The target is the photosystem I assembly protein Ycf3 from Microcystis aeruginosa, or one domain of it: MAYLNRGVLYYHQQQEPDLALSDYNQAININPREAQAYANRGVLYYYRQEREKAIRDLRQAAELFRQQGDAFYEEIMKVLRELGAV

The starting design is an 84-residue minibinder: DKKAEEIMEEAFKEFKEIIEEIKEAIKSGDLSPNIILRPLLRLMLLYLRFRIENGGDDDEFTKVIFRIMKRLFKILIKALKKAQ

Modelled complex:
Amino acid sequence: MAYLNRGVLYYHQQQEPDLALSDYNQAININPREAQAYANRGVLYYYRQEREKAIRDLRQAAELFRQQGDAFYEEIMKVLRELGAV
Amino acid sequence: DKKAEEIMEEAFKEFKEIIEEIKEAIKSGDLSPNIILRPLLRLMLLYLRFRIENGGDDDEFTKVIFRIMKRLFKILIKALKKAQ
């Protein structure tokens, strides 16, 4: 959780996408089922024009949210449909 | 166009819900990452959907969303530092 929080700060407050990416990667390494870390990393990849990596992460986030019964599943699916990835 | 108007109305409703969620978290003083990061993610996803729908261009609505989003991040960052 601390790395996810710092990664969000790096990306949005300090405009440091490489540091944000590193923190998201660490959050996933510590908890591979942290759906929000995949979602945040997917959004970051999209803005870095890494569409295939973005779709991969958003799909993983959606699957984890689905398994957890989390309403974010539908939010992510809306994005994936907009991207033509479903 | 009618489809675009329906999308915009849904977006305003979602945006209002996100804002209320953030206001309640700040008011309650419960600024744990789980409480703060969820509405921030909702906001990021809402913004992303509208960027994609507009072909990657910012229209006036997405520009307003982005400015409000930046202000909310500043408020929540300040609140997170205060809670530590």
């Amino acid at each position: 959780m601390a790395y996810l929080n710092r990664g969000v700060l790096y990306y949005h407050q300090q405009q440091e996408p490489d540091l944000a990416l590193s923190d998201y990667n660490q959050a996933i390494n510590i908890n591979p089922r942290e759906a929000q870390a995949y979602a945040n990393r997917g959004v970051l990849y999209y803005y870095r024009q890494e569409r295939e990596k973005a779709i991969r992460d958003l799909r993983q986030a959606a699957e984890l949210f689905r398994q957890q019964g989390d309403a974010f599943y539908e939010e992510i699916m809306k994005v994936l449909r907009e991207l033509g990835a479903v | 166009d009618k489809k675009a108007e329906e999308i915009m109305e849904e977006a305003f409703k979602e945006f209002k819900e996100i804002i209320e969620e953030i206001k309640e978290a700040i008011k309650s003083g419960d600024l744990s990452p789980n409480i703060i990061l969820r509405p921030l993610l909702r906001l990021m996803l809402l913004y992303l959907r509208f960027r994609i729908e507009n072909g990657g261009d910012d229209d006036e609505f997405t520009k307003v969303i982005f400015r409000i989003m930046k202000r909310l991040f500043k408020i929540l960052i300040k609140a997170l530092k205060k809670a530590q």

All structures and outcomes here are model predictions, not experimental measurements.

The site is mostly helical. The binder's second helix runs from target Leu4 and Val8, across a hydrophobic patch formed by Phe72, Ile76 and Val79, to Tyr46 and Tyr47. The target's charged Asp70, Glu75, Lys78 and Glu82 border that patch. The binder's third helix lies against target Val8, Leu9, His12 and Gln13. Each round mutates the working design, the best one so far, and is compared with it.

## Round 1: Y47D and L48V

Binder Tyr47 rests against the target's own Tyr47, while binder Leu48 touches target Tyr46, Tyr47 and Val79. The prediction for Y47D with L48V is favorable.

Asp47 now hydrogen-bonds to target Tyr47, and Val48 keeps both tyrosines while trading Val79 for Val43. Smaller side chains and a polar partner for the tyrosine may fit better, though neither mutation is tested alone. Both enter the working design.

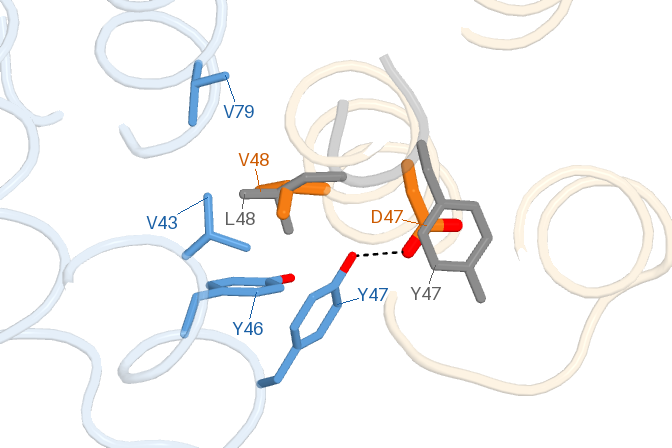
Y47D and L48V, with old side chains gray, new ones orange, and target Val43, Tyr46, Tyr47 and Val79 blue. Each close-up shows one of several predicted models, with close polar atoms joined by dashes; the text goes by what most predictions agree on, which may be fewer bonds.

## Round 2: R49K and R51F

Binder Arg49 lies along target Lys78 and Val79 and forms a salt bridge with Glu82; binder Arg51 touches target Tyr46 and Tyr47. Basically, R49K with R51F pushes predicted binding downward.

The binder shifts, Lys49 touches Glu82 without the bridge, and Phe51 finds no steady partner. A positive charge alone may not replace arginine's reach.

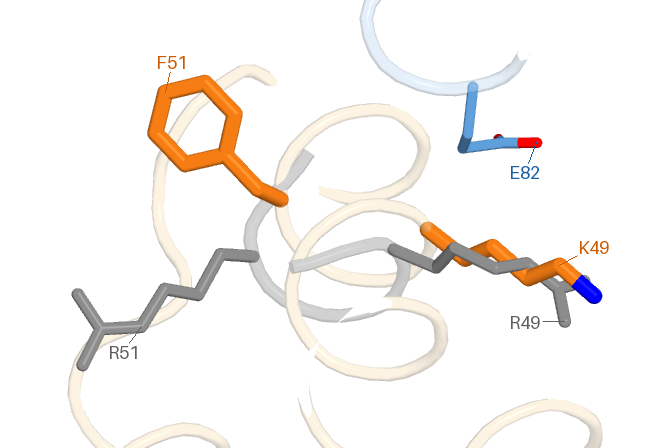
R49K and R51F with target Glu82, the old binder overlaid on the new pose.

## Round 3: N34Y and R51F

Binder Asn34 only grazes target Met1, and binder Arg51 leans on target Tyr46 and Tyr47. With N34Y and R51F, the interface likely rates worse than the working design's.

Tyr34 settles against Met1, but Phe51 keeps only Tyr46. A rigid ring may span the two tyrosines less easily than flexible arginine, although either mutation could be responsible.

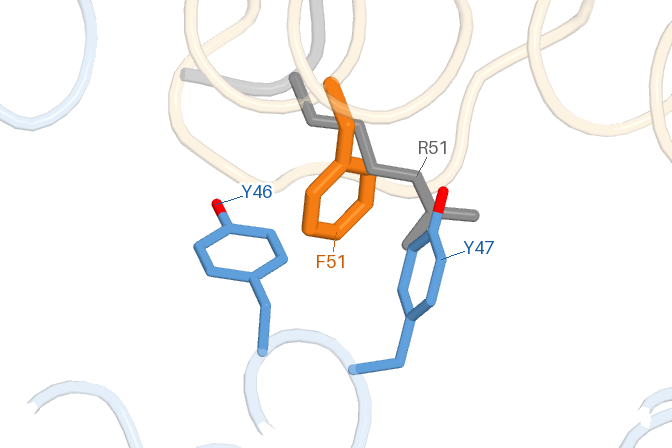
R51F beside target Tyr46 and Tyr47.

## Round 4: R49H

R49H alone replaces the binder arginine that pairs with target Glu82 and touches Lys78 and Val79. The modelled interface is plausibly less stable.

His49 still meets Lys78 and Glu82 but loses Val79 and the salt bridge, probably because histidine is shorter and mostly uncharged. Binder Glu10 also loses its bridge to target Lys78.

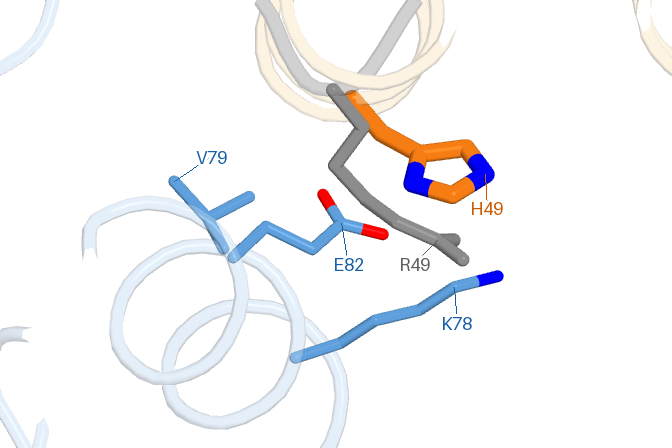
R49H with target Lys78, Val79 and Glu82.

## Round 5: I77A

Ile77, on the binder's third helix, touches target Gln13. The complex bearing I77A is predicted to be about as tight as with the working design.

Ala77 meets target Leu9 instead, and binder Arg42 gains a salt bridge to target Glu75. Such adjustments may offset the lost bulk. The mutation is not kept.

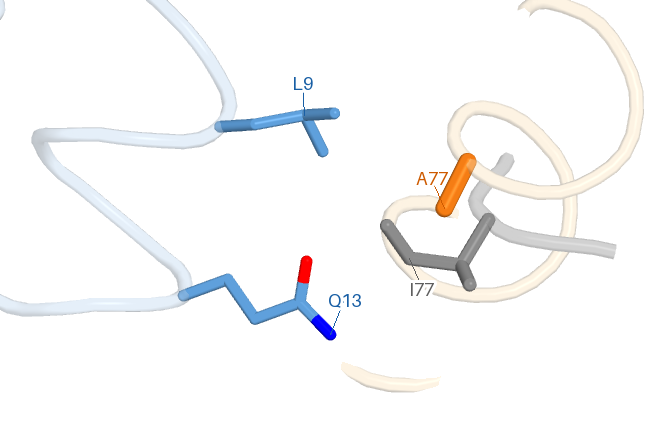
I77A near target Leu9 and Gln13.

## Round 6: L45W

Binder Leu45 sits on the hydrophobic patch of target Phe72, Ile76 and Val79. The prediction for L45W is strongly unfavorable.

No reliable bound arrangement emerges, so there are no new contacts to interpret. Tryptophan is probably too bulky for the space that leucine fills.

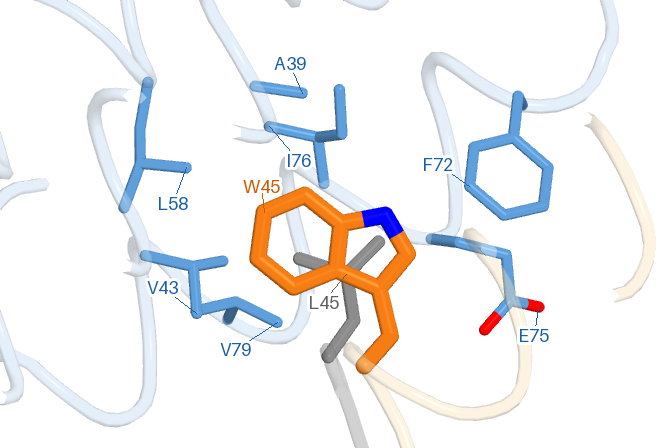
L45W among target residues including Phe72, Ile76 and Val79.

## Round 7: L37Y and R49Q

Binder Leu37 covers target Leu4, Asn5 and Val8, while binder Arg49 pairs with target Glu82. L37Y with R49Q pushes expected binding downward.

Tyr37 loses Leu4, and Gln49 only brushes the arginine's former partners. Neutral glutamine cannot form a salt bridge, which may explain part of the decline.

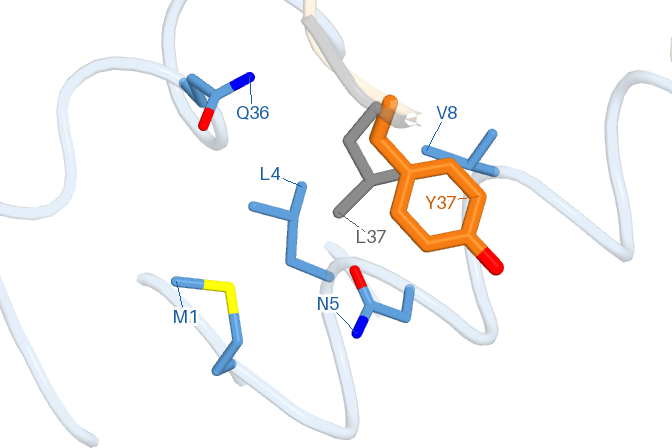
L37Y with target residues including Leu4, Asn5 and Val8.

## Round 8: E10N and L45V

Binder Glu10 bridges to target Lys78 but lies near the like-charged Glu75; binder Leu45 occupies the hydrophobic patch. With E10N and L45V, the interface likely rates below the working design's.

Asn10 makes no lasting contact, and Val45 touches target Phe72 and Glu75 but no longer Ile76 or Val79. Valine may be too short, though its effect is not isolated.

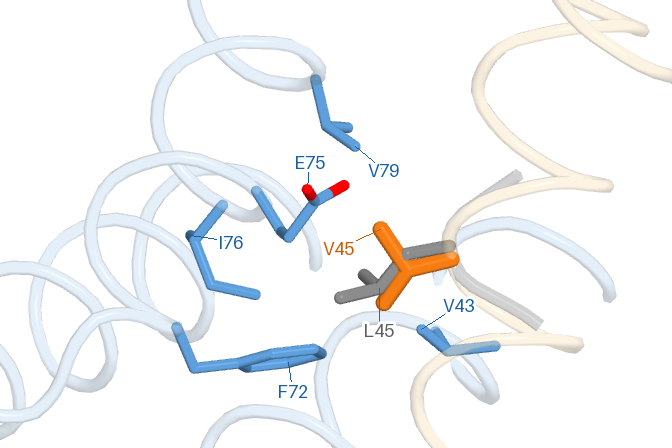
L45V with target Val43, Phe72, Glu75, Ile76 and Val79.

## Round 9: R49G

R49G removes the binder side chain that spans target Lys78, Val79 and Glu82. The computed interface is plausibly less stable.

Gly49 scarcely reaches Glu82. Any relief from repulsion with Lys78 seems outweighed by the lost packing and salt bridge, and glycine also tends to destabilize helices.

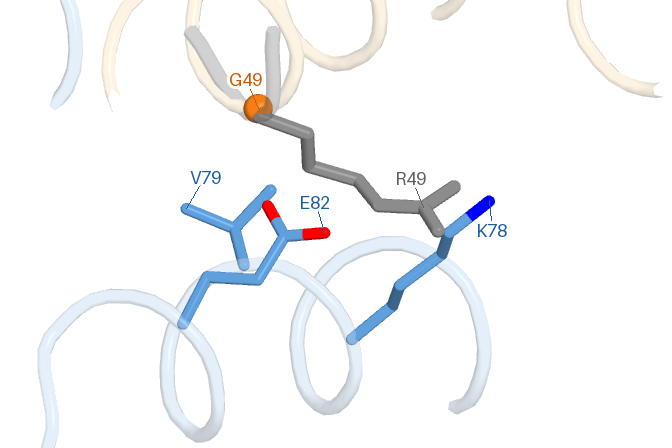
R49G with target Lys78, Val79 and Glu82.

## Round 10: P33L

Pro33, early in the binder's second helix, makes only glancing contact with target Asn5. The complex bearing P33L is predicted to be far tighter than with the working design.

Leu33 lies against target Asn5 and Leu9. Binder Asn34 gains a hydrogen bond to Asn5 and binder Leu40 reaches target His12, although binder Glu10 loses its salt bridge. Leucine probably covers surface that proline cannot reach, and its less constrained backbone may help its neighbors settle. P33L joins the working design.

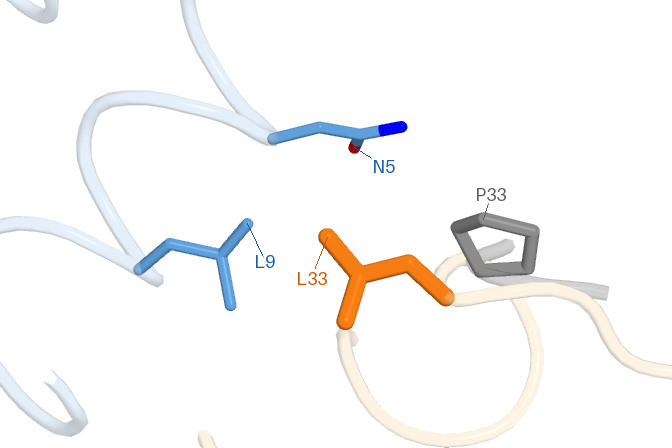
P33L beside target Asn5 and Leu9.

## Round 11: L80Q

Leu80, on the binder's third helix, has no consistent target partner. L80Q has essentially no predicted effect.

Gln80 has no partner either, so polarity here seems to matter little to the interface. The working design keeps leucine.

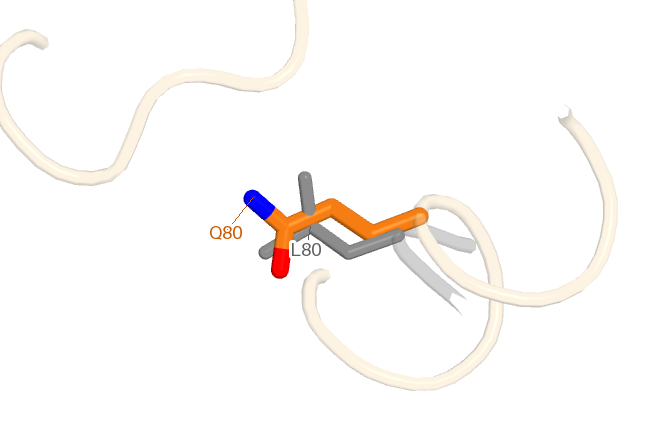
L80Q, with no target residue close enough to draw.

## Round 12: R51A and F66K

Binder Arg51 touches target Tyr47, and binder Phe66 nestles against target Tyr11, His12 and Tyr47. Basically, R51A with F66K pushes predicted binding sharply downward.

Ala51 only skims target Tyr46 and Tyr47, Lys66 holds no steady contact, and binder Asn34 loses its hydrogen bond. Removing two neighbors of Tyr47 at once may explain the size of the drop.

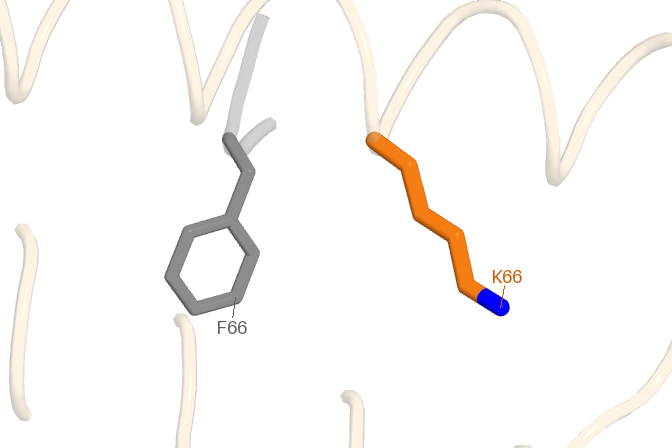
F66K, with the old binder overlaid on the new pose and no target residue close enough to draw.

## Round 13: L40I and K78D

Binder Leu40 touches target His12, while the binder's own Lys78 has no regular target contact. With L40I and K78D, the interface likely rates worse than the working design's.

Ile40 keeps His12 and Asp78 stays unengaged, so the direct contacts do not explain the result. The cause may be indirect, since binder Phe66 loses target Tyr11 and His12.

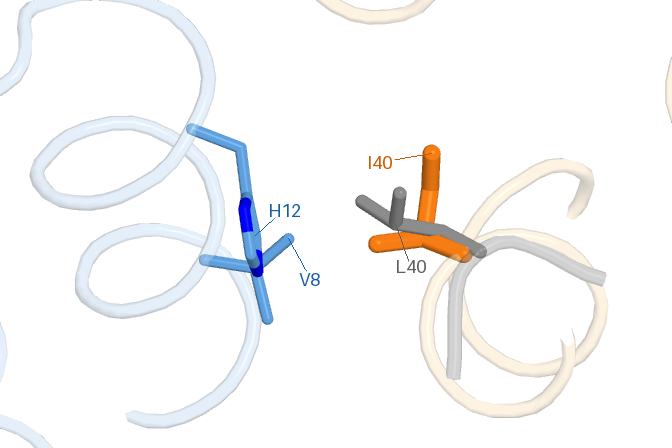
L40I beside target Val8 and His12.

## Round 14: F66K

F66K now appears alone, replacing the binder ring that meets target Tyr11, His12 and Tyr47. The modelled interface is plausibly less stable.

Lys66 engages none of them, and binder Met44 and Thr62 also lose target Tyr47. This isolates a cost at position 66, where a flexible, charged chain seems a poor match for the aromatic cluster.

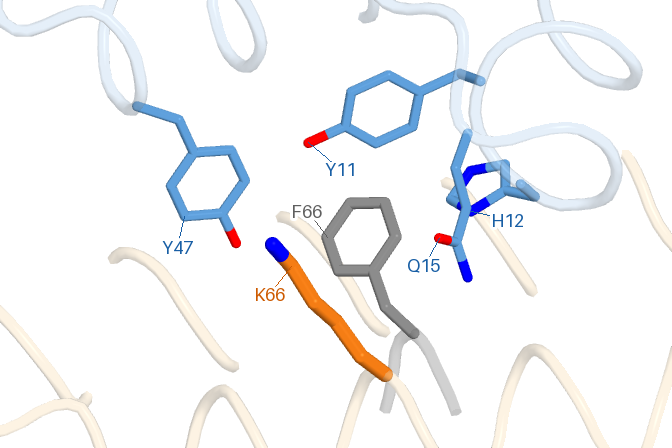
F66K with target Tyr11, His12, Gln15 and Tyr47.

## Round 15: F66K and I77A

Binder Phe66 contacts the aromatic cluster, and binder Ile77 touches target Gln13. The complex bearing F66K and I77A is expected to be far looser than with the working design.

Lys66 is again unengaged, Ala77 hardly reaches Gln13, and binder Phe73 loses target Val8. I77A is neutral in round 5, on an earlier design, so Ile77 may matter more once the third helix loses Phe66.

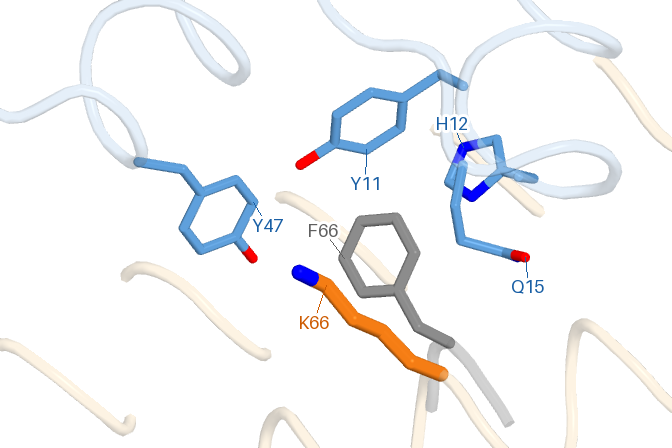
F66K alongside target Tyr11, His12, Gln15 and Tyr47.

## Round 16: D57I and F66K

Binder Asp57 lies in a loop without steady target contact, whereas binder Phe66 meets three target rings. The prediction for D57I with F66K is unfavorable.

Neither new residue engages the target, and binder Leu33 and Asn34 each lose a contact. The result resembles F66K alone, suggesting that the loop mutation offers no rescue.

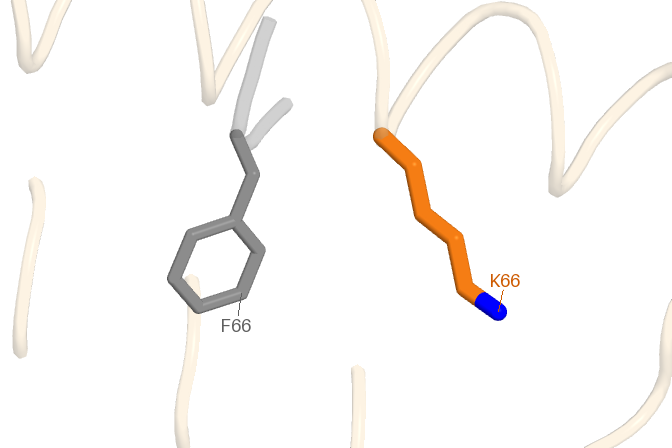
F66K, with the old binder superposed on the new pose and no target residue near enough to show.

## Round 17: L41F and V48T

Binder Leu41 rests on target Ala39 and Phe72, and binder Val48 on target Val43, Tyr46 and Tyr47. L41F with V48T pushes computed binding steeply downward.

Phe41 adds target Gln36 and Phe65, while Thr48 exchanges its packing for a hydrogen bond to Tyr47. Binder Leu33 loses target Leu9, and binder Asn34 loses its hydrogen bond. Added contacts need not mean a better fit: the larger ring may displace the helix, or threonine may be too polar for its surroundings.

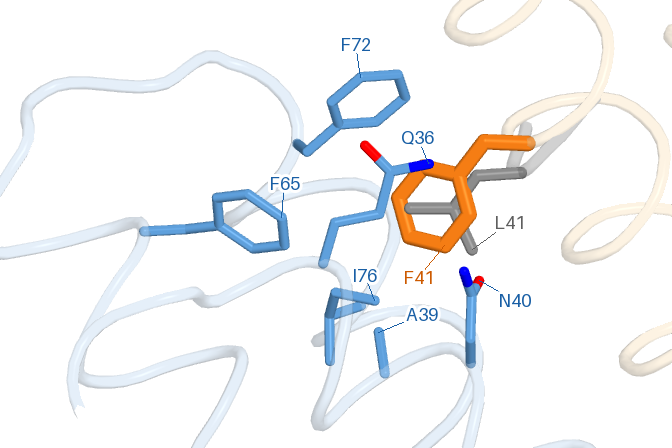
L41F among target residues including Gln36, Ala39, Phe65 and Phe72.

## Round 18: N34G and F66M

Binder Asn34 hydrogen-bonds to target Asn5, and binder Phe66 touches target Tyr11, His12 and Tyr47. With N34G and F66M, the interface likely rates below the working design's.

Gly34 loses the bond, and binder Leu33 also leaves Asn5. Met66 keeps both tyrosines but misses His12, suggesting that it only partly replaces the ring. Either mutation could account for the decline.

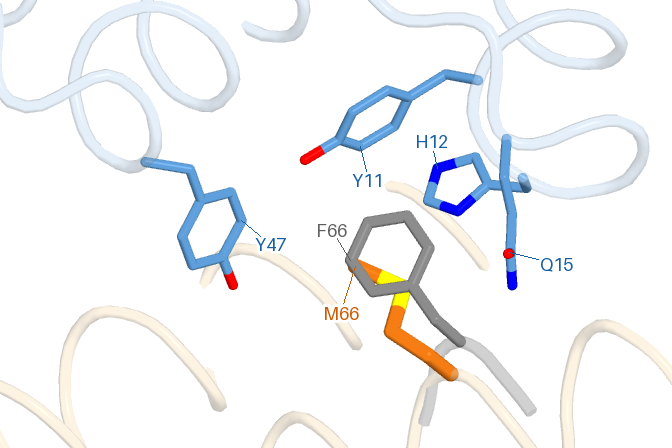
F66M with target Tyr11, His12, Gln15 and Tyr47.

## Round 19: R42K and I77V

Binder Arg42 lies against target Phe72, and binder Ile77 against target Gln13. After R42K and I77V, the modelled interface is plausibly as stable as before.

Lys42 keeps Phe72, probably through a hydrocarbon stem like arginine's, and Val77 lightly brushes target Leu9 and Gln13. Neither mutation is carried forward.

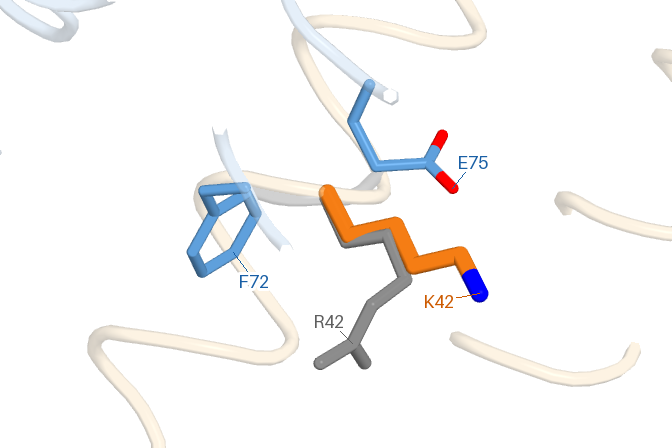
R42K beside target Phe72 and Glu75.

## The resulting design

The best design overall carries P33L, Y47D and L48V, and is predicted to bind far better than the start, with a confidently modelled interface: DKKAEEIMEEAFKEFKEIIEEIKEAIKSGDLSLNIILRPLLRLMLLDVRFRIENGGDDDEFTKVIFRIMKRLFKILIKALKKAQ

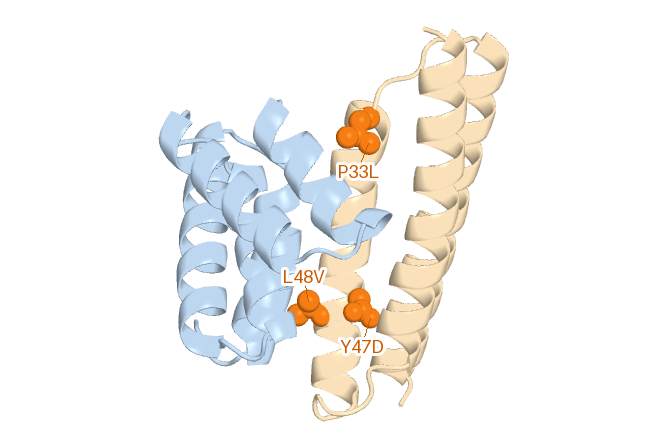
The whole final complex, with the target pale blue, the binder pale orange and side chains that differ from the start as orange spheres.

Along the binder's second helix, the predictions favor moderately sized hydrophobic side chains. The clearest single gain is leucine at 33, against target Asn5 and Leu9, with binder Asn34 hydrogen-bonding beside it. Leucines at 41 and 45 suit the patch around target Phe72. Binder Asp47 and Val48 are favored as a pair near target Tyr47.

At binder position 49, the predictions favor arginine, which both touches target Val79 and bridges to Glu82. On the third helix, they favor the ring of Phe66 against target Tyr11, His12 and Tyr47. Binder Arg51 also seems worth keeping, though it is never mutated alone.

Binder positions 42, 77 and 80 appear more tolerant, although trimming 77 looks costly once Phe66 is gone. The predictions argue against tryptophan at 45, shorter or neutral residues at 49, lysine at 66, and pairing a larger ring at 41 with a polar residue at 48.